# Tuning an antibody against an acyl-CoA thioesterase

The target is an acyl-CoA thioesterase from Azovibrio restrictus, and the sequence used here may be a single domain of it: MPKEENMFGDIFGGWVMAHVDLAGGVEAMRYSRGRVATVAVNAFQFHQPVSSGDVVSFYARVLSVGRTSMTIAVEVYAERHPQNPVTVKVTEATLTYVAMGPDGNKRDVPRENA

The binding site lies mostly across beta strands, bordered by helix and loop residues, and mixes hydrophobic side chains with charges of both signs.

The binder is an antibody Fv, whose heavy and light variable domains start as: VH: QVQLVQSGAEVKKPGESVKVSCKASGYTFTNHNMHWVRQAPGQGLEWMGWINPNDGVTQYNEKFKGRVTITADKSTSTAYMELSSLRSEDTAVYYCARLFLRTSYWGQGTTVTVSS VL: DIQMTQSPSSLSASVGDRVTITCKASQNINRFLAWYQQKPGKAPKLLISSASTLASGVPSRFSGSGSGTDFTLTISSLQPEDFATYFCQQDRDLRLTFGQGTKVEIK

Modelled complex:
Amino acid sequence: MPKEENMFGDIFGGWVMAHVDLAGGVEAMRYSRGRVATVAVNAFQFHQPVSSGDVVSFYARVLSVGRTSMTIAVEVYAERHPQNPVTVKVTEATLTYVAMGPDGNKRDVPRENA
Amino acid sequence: QVQLVQSGAEVKKPGESVKVSCKASGYTFTNHNMHWVRQAPGQGLEWMGWINPNDGVTQYNEKFKGRVTITADKSTSTAYMELSSLRSEDTAVYYCARLFLRTSYWGQGTTVTVSS
Amino acid sequence: DIQMTQSPSSLSASVGDRVTITCKASQNINRFLAWYQQKPGKAPKLLISSASTLASGVPSRFSGSGSGTDFTLTISSLQPEDFATYFCQQDRDLRLTFGQGTKVEIK
């Protein structure tokens, strides 16, 4: 397809980024035990496109924690060729989330359960 | 170039305290956690704790709870690890390290010897 | 905490040998595992991050594999400069833990 070189912009640019944010947000919510908001995408590195038929996995972890913020790394892997599987890293990103209180203001990240 | 330069070797007696410094350069000090890791002679690596230099948030290995204090001075880009109530088993090389994604930067190590 | 168990604790090998070191995590750490090389009197040097990604400047004879709980470092053809101690480290969480190390000695 003419858009395959720009697949990230249409197909997996938006799809991958949305799932990166979902994975990062889930990790941030787990760590902070509550609501979070995405504040920044600090880095986004595209290594390989996602192909039709790939099994795509998103892995998130906390890189650093501040008073109200968390920096989360998300790594994205694709498993190709089901008969002879090959796993490749297709994307990595670093995102910043802020813990949010019920009033819509920032709250402290819990320190004791980190 | 990221560089972590630690204070020099120390010889201590049991019951004393030691404070090791780690001066960072080549990056924005407040943007990255600083870890402290030690290695007793002939032994593996043992994580002691980390600090976020931006706001002083810390986490410690419970093995050292009550004896270790990790601090940071933003104005000098220097992290500190203080270990109190020293015992002979605290004899080790102490490292500061910036561990982030695919990069790993370590100080040169500070030998602390605890002997009576 | 996540415990990391390396094996073997030591091995003797000759230049040109294929060396395999394993690391087992006490719980799923996804792919968040690093391998380090350490020579006497020196700080650890990162070899591999995220289970299989070579760090900058690391020779291609080093490779890593695994996910979940079981991980392997392989040196395909041992060189004289590879005689060192190797550590795995999980970074699934900020409470870092290390394997006890594997000493690779010349024979």
């Amino acid at each position: 397809m003419p858009k395959e070189e720009n697949m990230f912009g249409d197909i997996f640019g938006g799809w991958v980024m949305a799932h990166v944010d979902l994975a990062g947000g889930v990790e941030a919510m787990r760590y902070s035990r509550g609501r979070v908001a995405t504040v920044a995408v600090n880095a986004f590195q595209f290594h390989q496109p996602v192909s039709s038929g790939d099994v795509v996995s998103f892995y998130a972890r906390v890189l650093s924690v501040g008073r109200t913020s968390m920096t989360i790394a998300v790594e994205v892997y694709a498993e190709r060729h089901p008969q002879n599987p090959v796993t490749v890293k297709v994307t990595e990103a670093t995102l910043t989330y802020v813990a949010m209180g019920p009033d819509g203001n920032k709250r402290d990240v819990p320190r004791e359960n980190a | 170039q990221v560089q972590l330069v630690q204070s020099g070797a120390e010889v201590k007696k049991p019951g004393e305290s030691v404070k090791v410094s780690c001066k960072a350069s080549g990056y924005t000090f407040t943007n990255h956690n600083m870890h402290w890791v030690r290695q007793a002679p002939g032994q593996g690596l043992e994580w002691m704790g980390w600090i976020n230099p931006n706001d002083g948030v810390t986490q410690y290995n419970e093995k050292f709870k009550g004896r270790v204090t990790i601090t940071a001075d933003k104005s000098t880009s220097t992290a500190y690890m203080e270990l109190s109530s020293l015992r002979s088993e605290d004899t080790a090389v102490y490292y500061c390290a910036r561990l982030f994604l695919r990069t790993s930067y370590w100080g040169q190590g500070t030998t602390v010897t605890v002997s009576s | 905490d996540i415990q990391m168990t390396q094996s073997p604790s030591s091995l003797s090998a000759s230049v040109g040998d294929r060396v395999t070191i394993t690391c087992k995590a006490s719980q799923n750490i996804n792919r968040f595992l690093a391998w380090y090389q350490q020579k006497p009197g020196k700080a650890p040097k990162l070899l591999i991050s995220s289970a299989s990604t070579l760090a900058s400047g690391v020779p291609s004879r080093f490779s890593g594999s695994g996910s979940g709980t079981d991980f392997t470092l392989t040196i395909s053809s041992l060189q004289p400069e590879d005689f060192a101690t190797y550590f795995c480290q999980q970074d699934r969480d900020l409470r870092l833990t290390f394997g006890q190390g594997t000493k690779v000695e010349i024979k």

Numbering runs sequentially along each chain and follows no antibody scheme. Nothing here is measured; every structure and outcome is predicted. Each round makes substitutions in the working design, the best so far, and only improvements are carried forward.

## Round 1: Heavy 52 and light 94

Problem: Would serine in place of heavy Asn52 and alanine in place of light Leu94 make a stronger or a weaker candidate?

Solution: Far weaker, the prediction says. Heavy Asn52 hydrogen-bonds to the backbone of target Val65, while light Leu94 rests on target Val62, Leu63 and Ser64. The variant has no reliable bound position. Both replacements are shorter and may fail to reach, but either could be responsible.

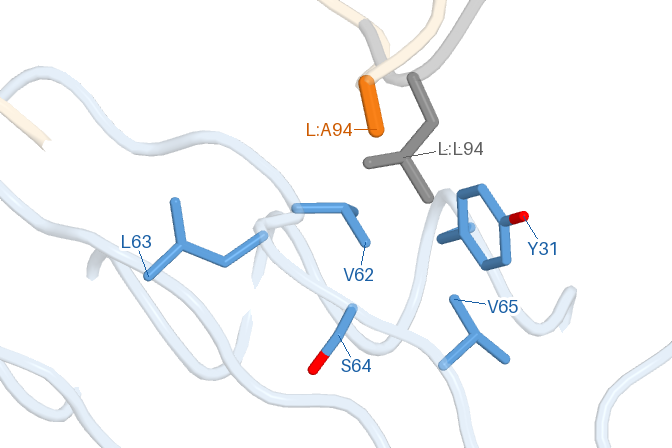
Alanine (orange) in place of light Leu94 (gray), with target residues including Val62, Leu63 and Ser64 in blue. Dashes in these pictures mark polar contacts in a single prediction; the text counts only contacts that most of the models share.

## Round 2: Heavy 55 and light 94

Problem: Would I regret ordering lysines in place of heavy Asp55 and light Leu94?

Solution: Probably; predicted binding gets far worse. Heavy Asp55 lies against target Gly66 and hydrogen-bonds to the Arg67 backbone. Lysine cannot accept such a bond, and at light 94 it brings charge to a largely nonpolar patch. These are inferences, since no convincing complex emerges.

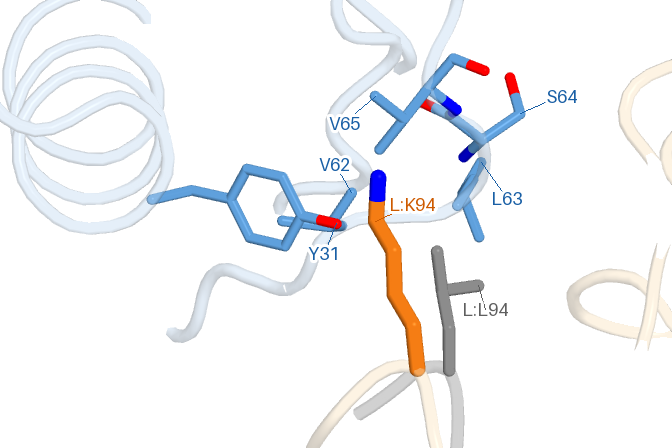
Lysine in place of light Leu94, overlaid on the earlier pose near target Val62, Leu63 and Ser64.

## Round 3: Light 32 and 50

Problem: Which way does binding move with glutamine in place of light Phe32 and leucine in place of light Ser50?

Solution: Sharply downward, as modelled. Light Phe32 covers target Tyr59, Ala60 and Arg61, and light Ser50 hydrogen-bonds to target Glu75. The new contacts are uncertain, but losing the flat ring, the hydroxyl or both may explain the drop.

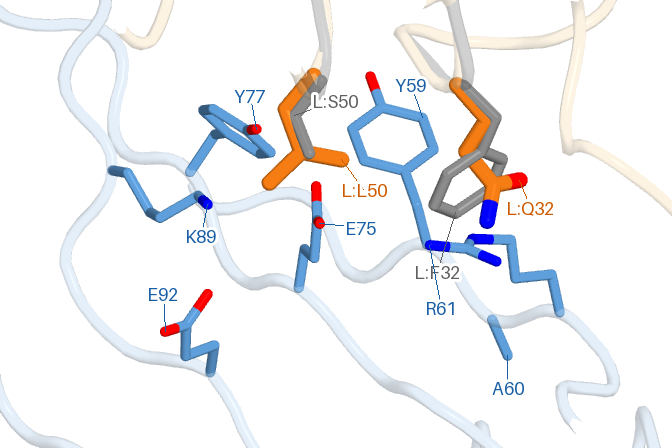
Glutamine and leucine in place of light Phe32 and Ser50, overlaid on the earlier pose near target Tyr59, Arg61 and Glu75.

## Round 4: Light 32 and 92

Problem: With aspartate in place of light Phe32 and phenylalanine in place of light Arg92, does the variant bind less well than the working design?

Solution: Yes, it is predicted to bind far less well. The ring at light 32 goes again, and phenylalanine cannot reproduce the salt bridge from light Arg92 to target Glu27. The antibody cannot be placed with confidence.

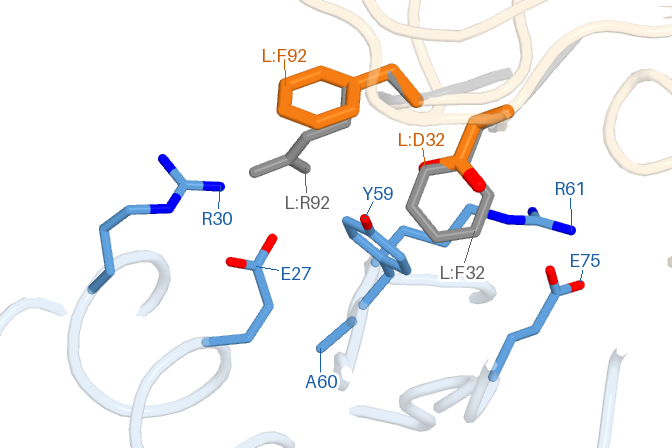
Aspartate and phenylalanine in place of light Phe32 and Arg92, overlaid on the earlier pose near target Glu27, Tyr59 and Arg61.

## Round 5: Heavy 57 and light 91

Problem: Is the candidate stronger or weaker with serine in place of heavy Val57 and threonine in place of light Asp91?

Solution: Much weaker, by prediction. Heavy Val57 touches target Gly66 and Arg111, and light Asp91 forms a salt bridge with target Arg61. The variant's pose is unresolved, though serine offers less nonpolar surface and threonine has no charge to pair.

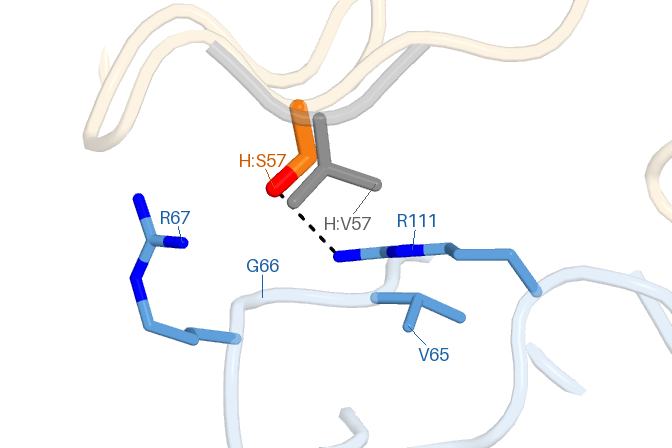
Serine in place of heavy Val57, near target Gly66 and Arg111.

## Round 6: Heavy 101

Problem: Is isoleucine in place of heavy Leu101 something I'd regret ordering?

Solution: Not really; predicted binding is about the same. Isoleucine keeps the contact with target Leu63 and adds Ala73, while light Leu94 picks up target Val65. The extra contacts bring no clear benefit, so leucine stays.

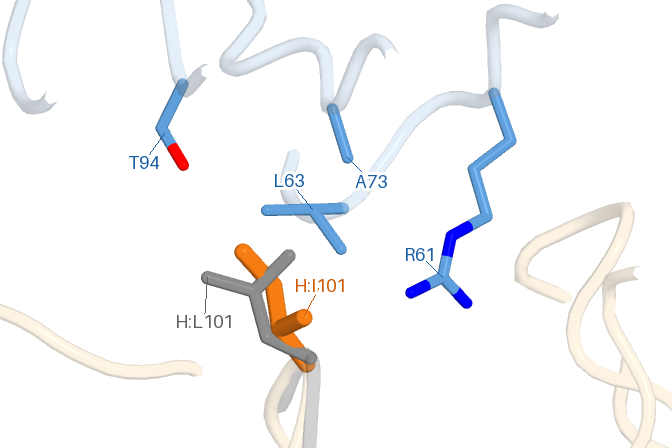
Isoleucine in place of heavy Leu101, near target Leu63 and Ala73.

## Round 7: Light 93

Problem: In which direction does arginine in place of light Asp93 move binding?

Solution: Upward, in the prediction. The aspartate has no lasting contact, and the arginine only grazes target Glu27 and Ala114. Contacts explain little here; a positive charge may simply suit the neighbourhood of target Glu27 better. Light Arg93 joins the working design.

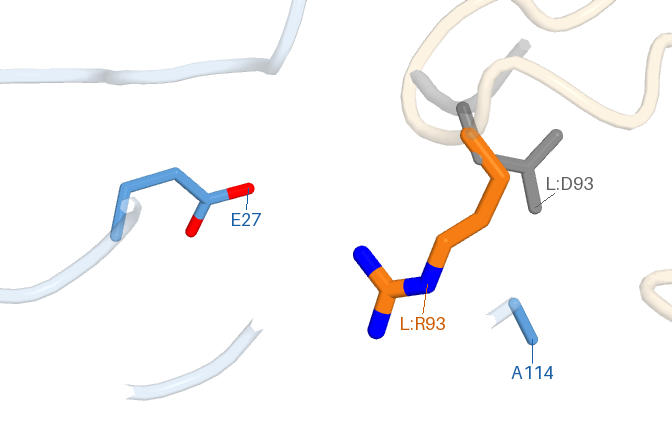
Arginine in place of light Asp93, near target Glu27 and Ala114.

## Round 8: Heavy 50 and 101

Problem: Does the antibody bind less well with asparagine in place of heavy Trp50 and alanine in place of heavy Leu101?

Solution: Yes, less well, as computed. Heavy 50 loses its faint touch on target Val65. Where leucine presses on target Leu63, alanine only brushes Leu63 and Arg61. Other heavy residues gain contacts, apparently too little to offset the lost hydrophobic bulk.

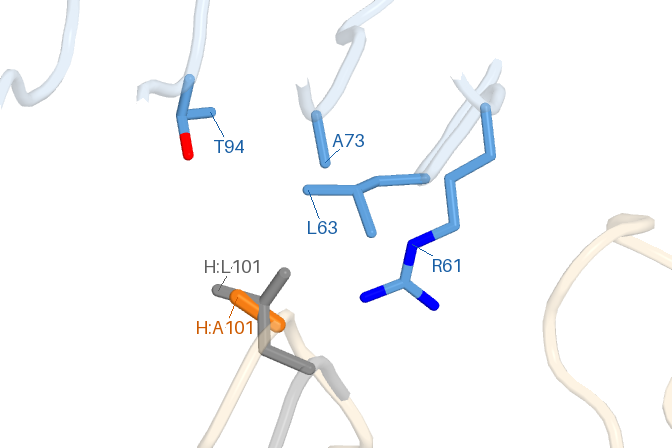
Alanine in place of heavy Leu101, near target Arg61 and Leu63.

## Round 9: Heavy 55 and light 30

Problem: Would glutamate in place of heavy Asp55 and tyrosine in place of light Asn30 give a stronger or a weaker candidate?

Solution: Neither; it is predicted to be roughly equivalent. Glutamate preserves the contact with target Gly66 and the bond to the Arg67 backbone, while tyrosine meets target Tyr59 as asparagine does. Neither substitution is kept.

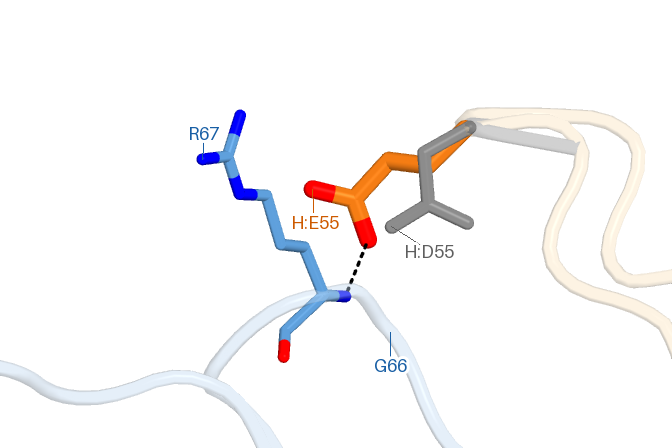
Glutamate in place of heavy Asp55, beside target Gly66 and Arg67.

## Round 10: Light 30 and 31

Problem: Would I regret ordering glutamate in place of light Asn30 and valine in place of light Arg31?

Solution: No, predicted binding improves. Both positions still lean on target Tyr59, light 31 still meets target Tyr77, and light Asp91 gains packing against target Arg61. Compact valine may suit the tyrosine rings, or the more negative loop may help, but the effects cannot be separated. Both substitutions are carried forward.

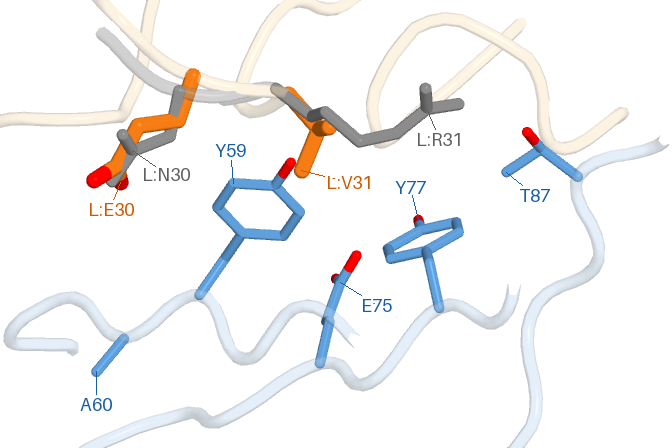
Glutamate and valine in place of light Asn30 and Arg31, near target Tyr59 and Tyr77.

## Round 11: Heavy 55 and 101

Problem: Where does binding go with glutamate in place of heavy Asp55 and methionine in place of heavy Leu101?

Solution: Nowhere; the prediction stays about flat. Glutamate keeps the backbone bond and adds packing on target Arg67. Flexible methionine spreads from target Leu63 to Ala73, Glu92 and Thr94, while light Asp91 loses its packing on target Arg61. Again, more contact need not mean a better design, and neither change stays.

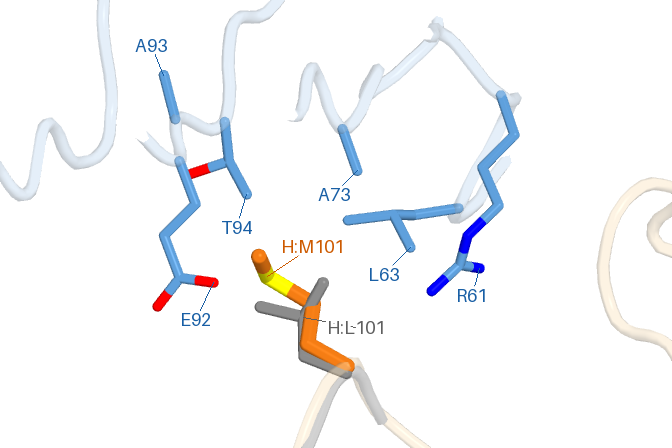
Methionine in place of heavy Leu101, near target Leu63, Ala73, Glu92 and Thr94.

## Round 12: Heavy 50 and light 91

Problem: Does a variant with tyrosine in place of heavy Trp50 and tryptophan in place of light Asp91 bind less well?

Solution: Yes, its modelled binding is far worse. No dependable pose emerges. Heavy Trp50 only skims target Val65, so suspicion falls, without proof, on trading light Asp91's salt bridge to target Arg61 for a bulky neutral ring.

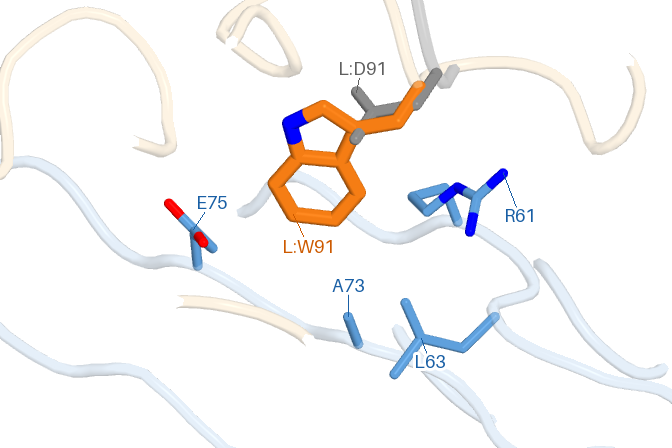
Tryptophan in place of light Asp91, near target Arg61 and Leu63.

## Round 13: Heavy 52 and 102

Problem: Do aspartate in place of heavy Asn52 and serine in place of heavy Arg102 strengthen or weaken the candidate?

Solution: They are predicted to weaken it greatly. Aspartate, lacking asparagine's hydrogen-bond donor, loses the bond to the target Val65 backbone and only grazes Val65 and Gly66. Serine gives up the salt bridge to target Glu92. Heavy Asn33 also slips off target Ser64, and heavy Asp55 and Val57 off target Gly66, suggesting a wider loosening.

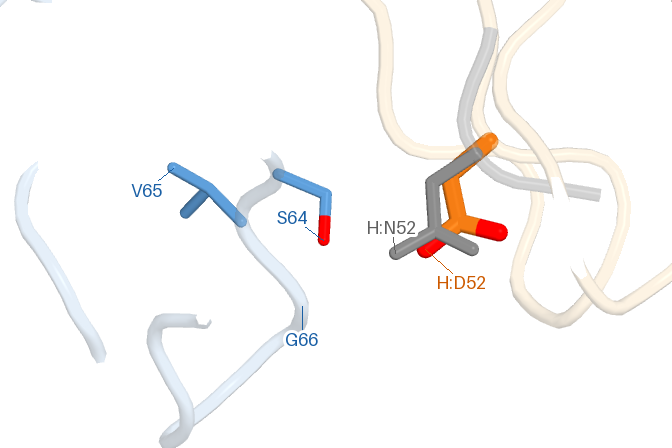
Aspartate in place of heavy Asn52, near target Ser64, Val65 and Gly66.

## Round 14: Heavy 50 and light 92

Problem: Is methionine in place of heavy Trp50, with valine in place of light Arg92, an order I'd regret?

Solution: Probably; expected binding falls a long way. Neither new residue holds a target contact, so the salt bridge to target Glu27 and heavy 50's touch on target Val65 vanish. New hydrogen bonds, from heavy Gln59 to target Tyr31 and light Glu30 to the target Ala60 backbone, do not compensate.

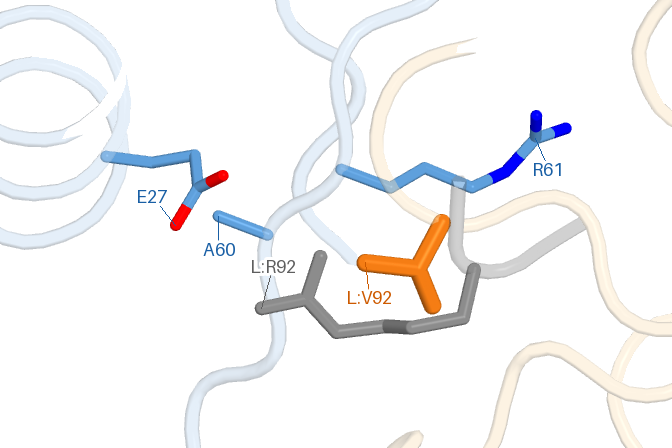
Valine in place of light Arg92, near target Glu27, Ala60 and Arg61.

## Round 15: Heavy 33 and 100

Problem: Which way does binding move with leucine in place of heavy Asn33 and tyrosine in place of heavy Phe100?

Solution: Upward, as computed. Leucine stays against target Ser64 but forfeits asparagine's hydrogen bond to the target Leu63 backbone. Tyrosine sits on that same Leu63, as phenylalanine does. The contacts do not explain the gain. Both substitutions enter the working design.

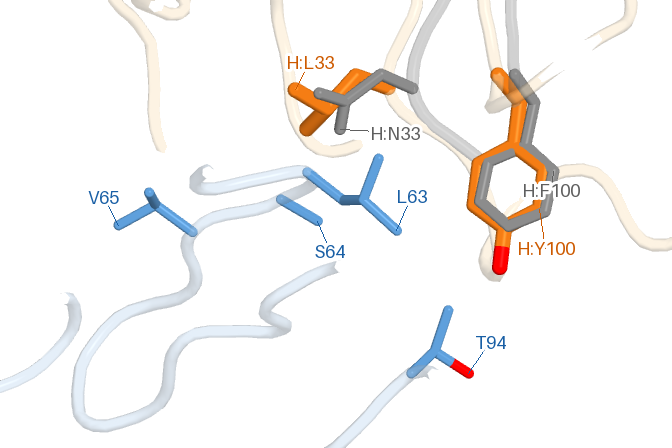
Leucine and tyrosine in place of heavy Asn33 and Phe100, near target Leu63 and Ser64.

## Round 16: Light 50 and 53

Problem: With tryptophan in place of light Ser50 and lysine in place of light Thr53, does the antibody bind less well?

Solution: Yes, far less well, by prediction. Tryptophan lies against target Glu75 without serine's hydrogen bond, possibly shielding a charge that needs a partner. Lysine settles on target Tyr77, whereas threonine brushes target Lys89. A new salt bridge from heavy Arg102 to target Glu75 does not rescue the variant.

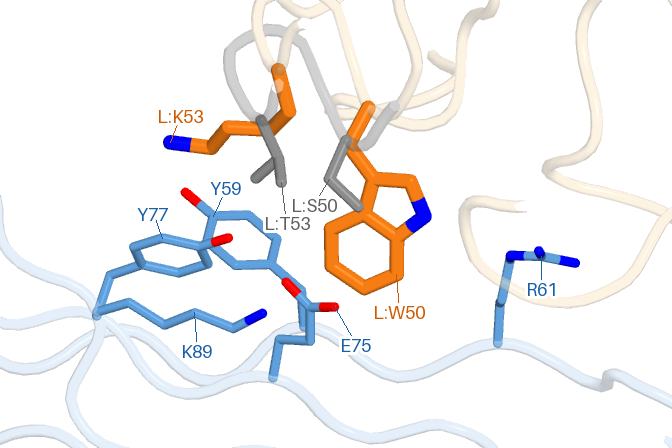
Tryptophan and lysine in place of light Ser50 and Thr53, near target Glu75, Tyr77 and Lys89.

## Round 17: Heavy 57 and light 91

Problem: Would arginine in place of heavy Val57 and tryptophan in place of light Asp91 make a stronger or a weaker candidate?

Solution: Far weaker, as modelled, with no trustworthy pose. Light 91 again loses the acid that pairs with target Arg61. At heavy 57, where valine rests on target Gly66, arginine might also be repelled by nearby target Arg67 and Arg111.

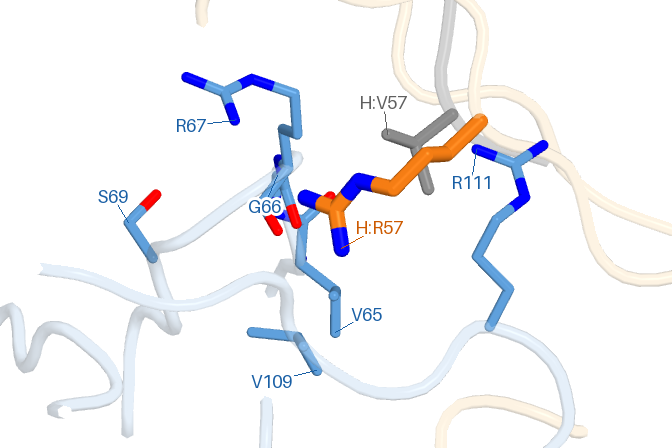
Arginine in place of heavy Val57, overlaid on the earlier pose near target Gly66, Arg67 and Arg111.

## What this target wants

The best design comes from round 15 and is predicted to bind far better than the start. It carries heavy Leu33 and Tyr100 with light Glu30, Val31 and Arg93: VH: QVQLVQSGAEVKKPGESVKVSCKASGYTFTNHLMHWVRQAPGQGLEWMGWINPNDGVTQYNEKFKGRVTITADKSTSTAYMELSSLRSEDTAVYYCARLYLRTSYWGQGTTVTVSS VL: DIQMTQSPSSLSASVGDRVTITCKASQNIEVFLAWYQQKPGKAPKLLISSASTLASGVPSRFSGSGSGTDFTLTISSLQPEDFATYFCQQDRRLRLTFGQGTKVEIK

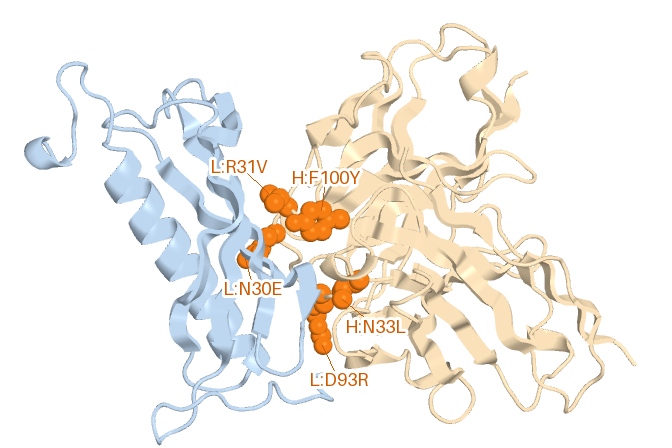
The whole final complex, with the target pale blue, the binder pale orange and side chains that differ from the start as orange spheres.

The predictions favor hydrophobic or aromatic cover for target Leu63, supplied by heavy Tyr100, heavy Leu101 and light Leu94. Isoleucine and methionine also appear acceptable at heavy 101. Nearby, light Phe32 lays a ring across target Tyr59 and Arg61.

Around this core, they favor matched charges: light Asp91 with target Arg61, light Arg92 with target Glu27, and heavy Arg102 with target Glu92. The preferred hydrogen bonds come from a small hydroxyl at light 50 for target Glu75, and from an amide at heavy 52 and either acid at heavy 55 for the target backbone, with nonpolar heavy Val57 alongside.

Predicted gains leave these anchors intact: a positive charge at light 93, glutamate with valine at light 30 and 31, and leucine with tyrosine at heavy 33 and 100. The predictions disfavor breaking the salt bridges, shrinking or charging the hydrophobic core, and putting bulk at light 50. Each of those losses comes from paired substitutions, so the blame on any single position remains an inference.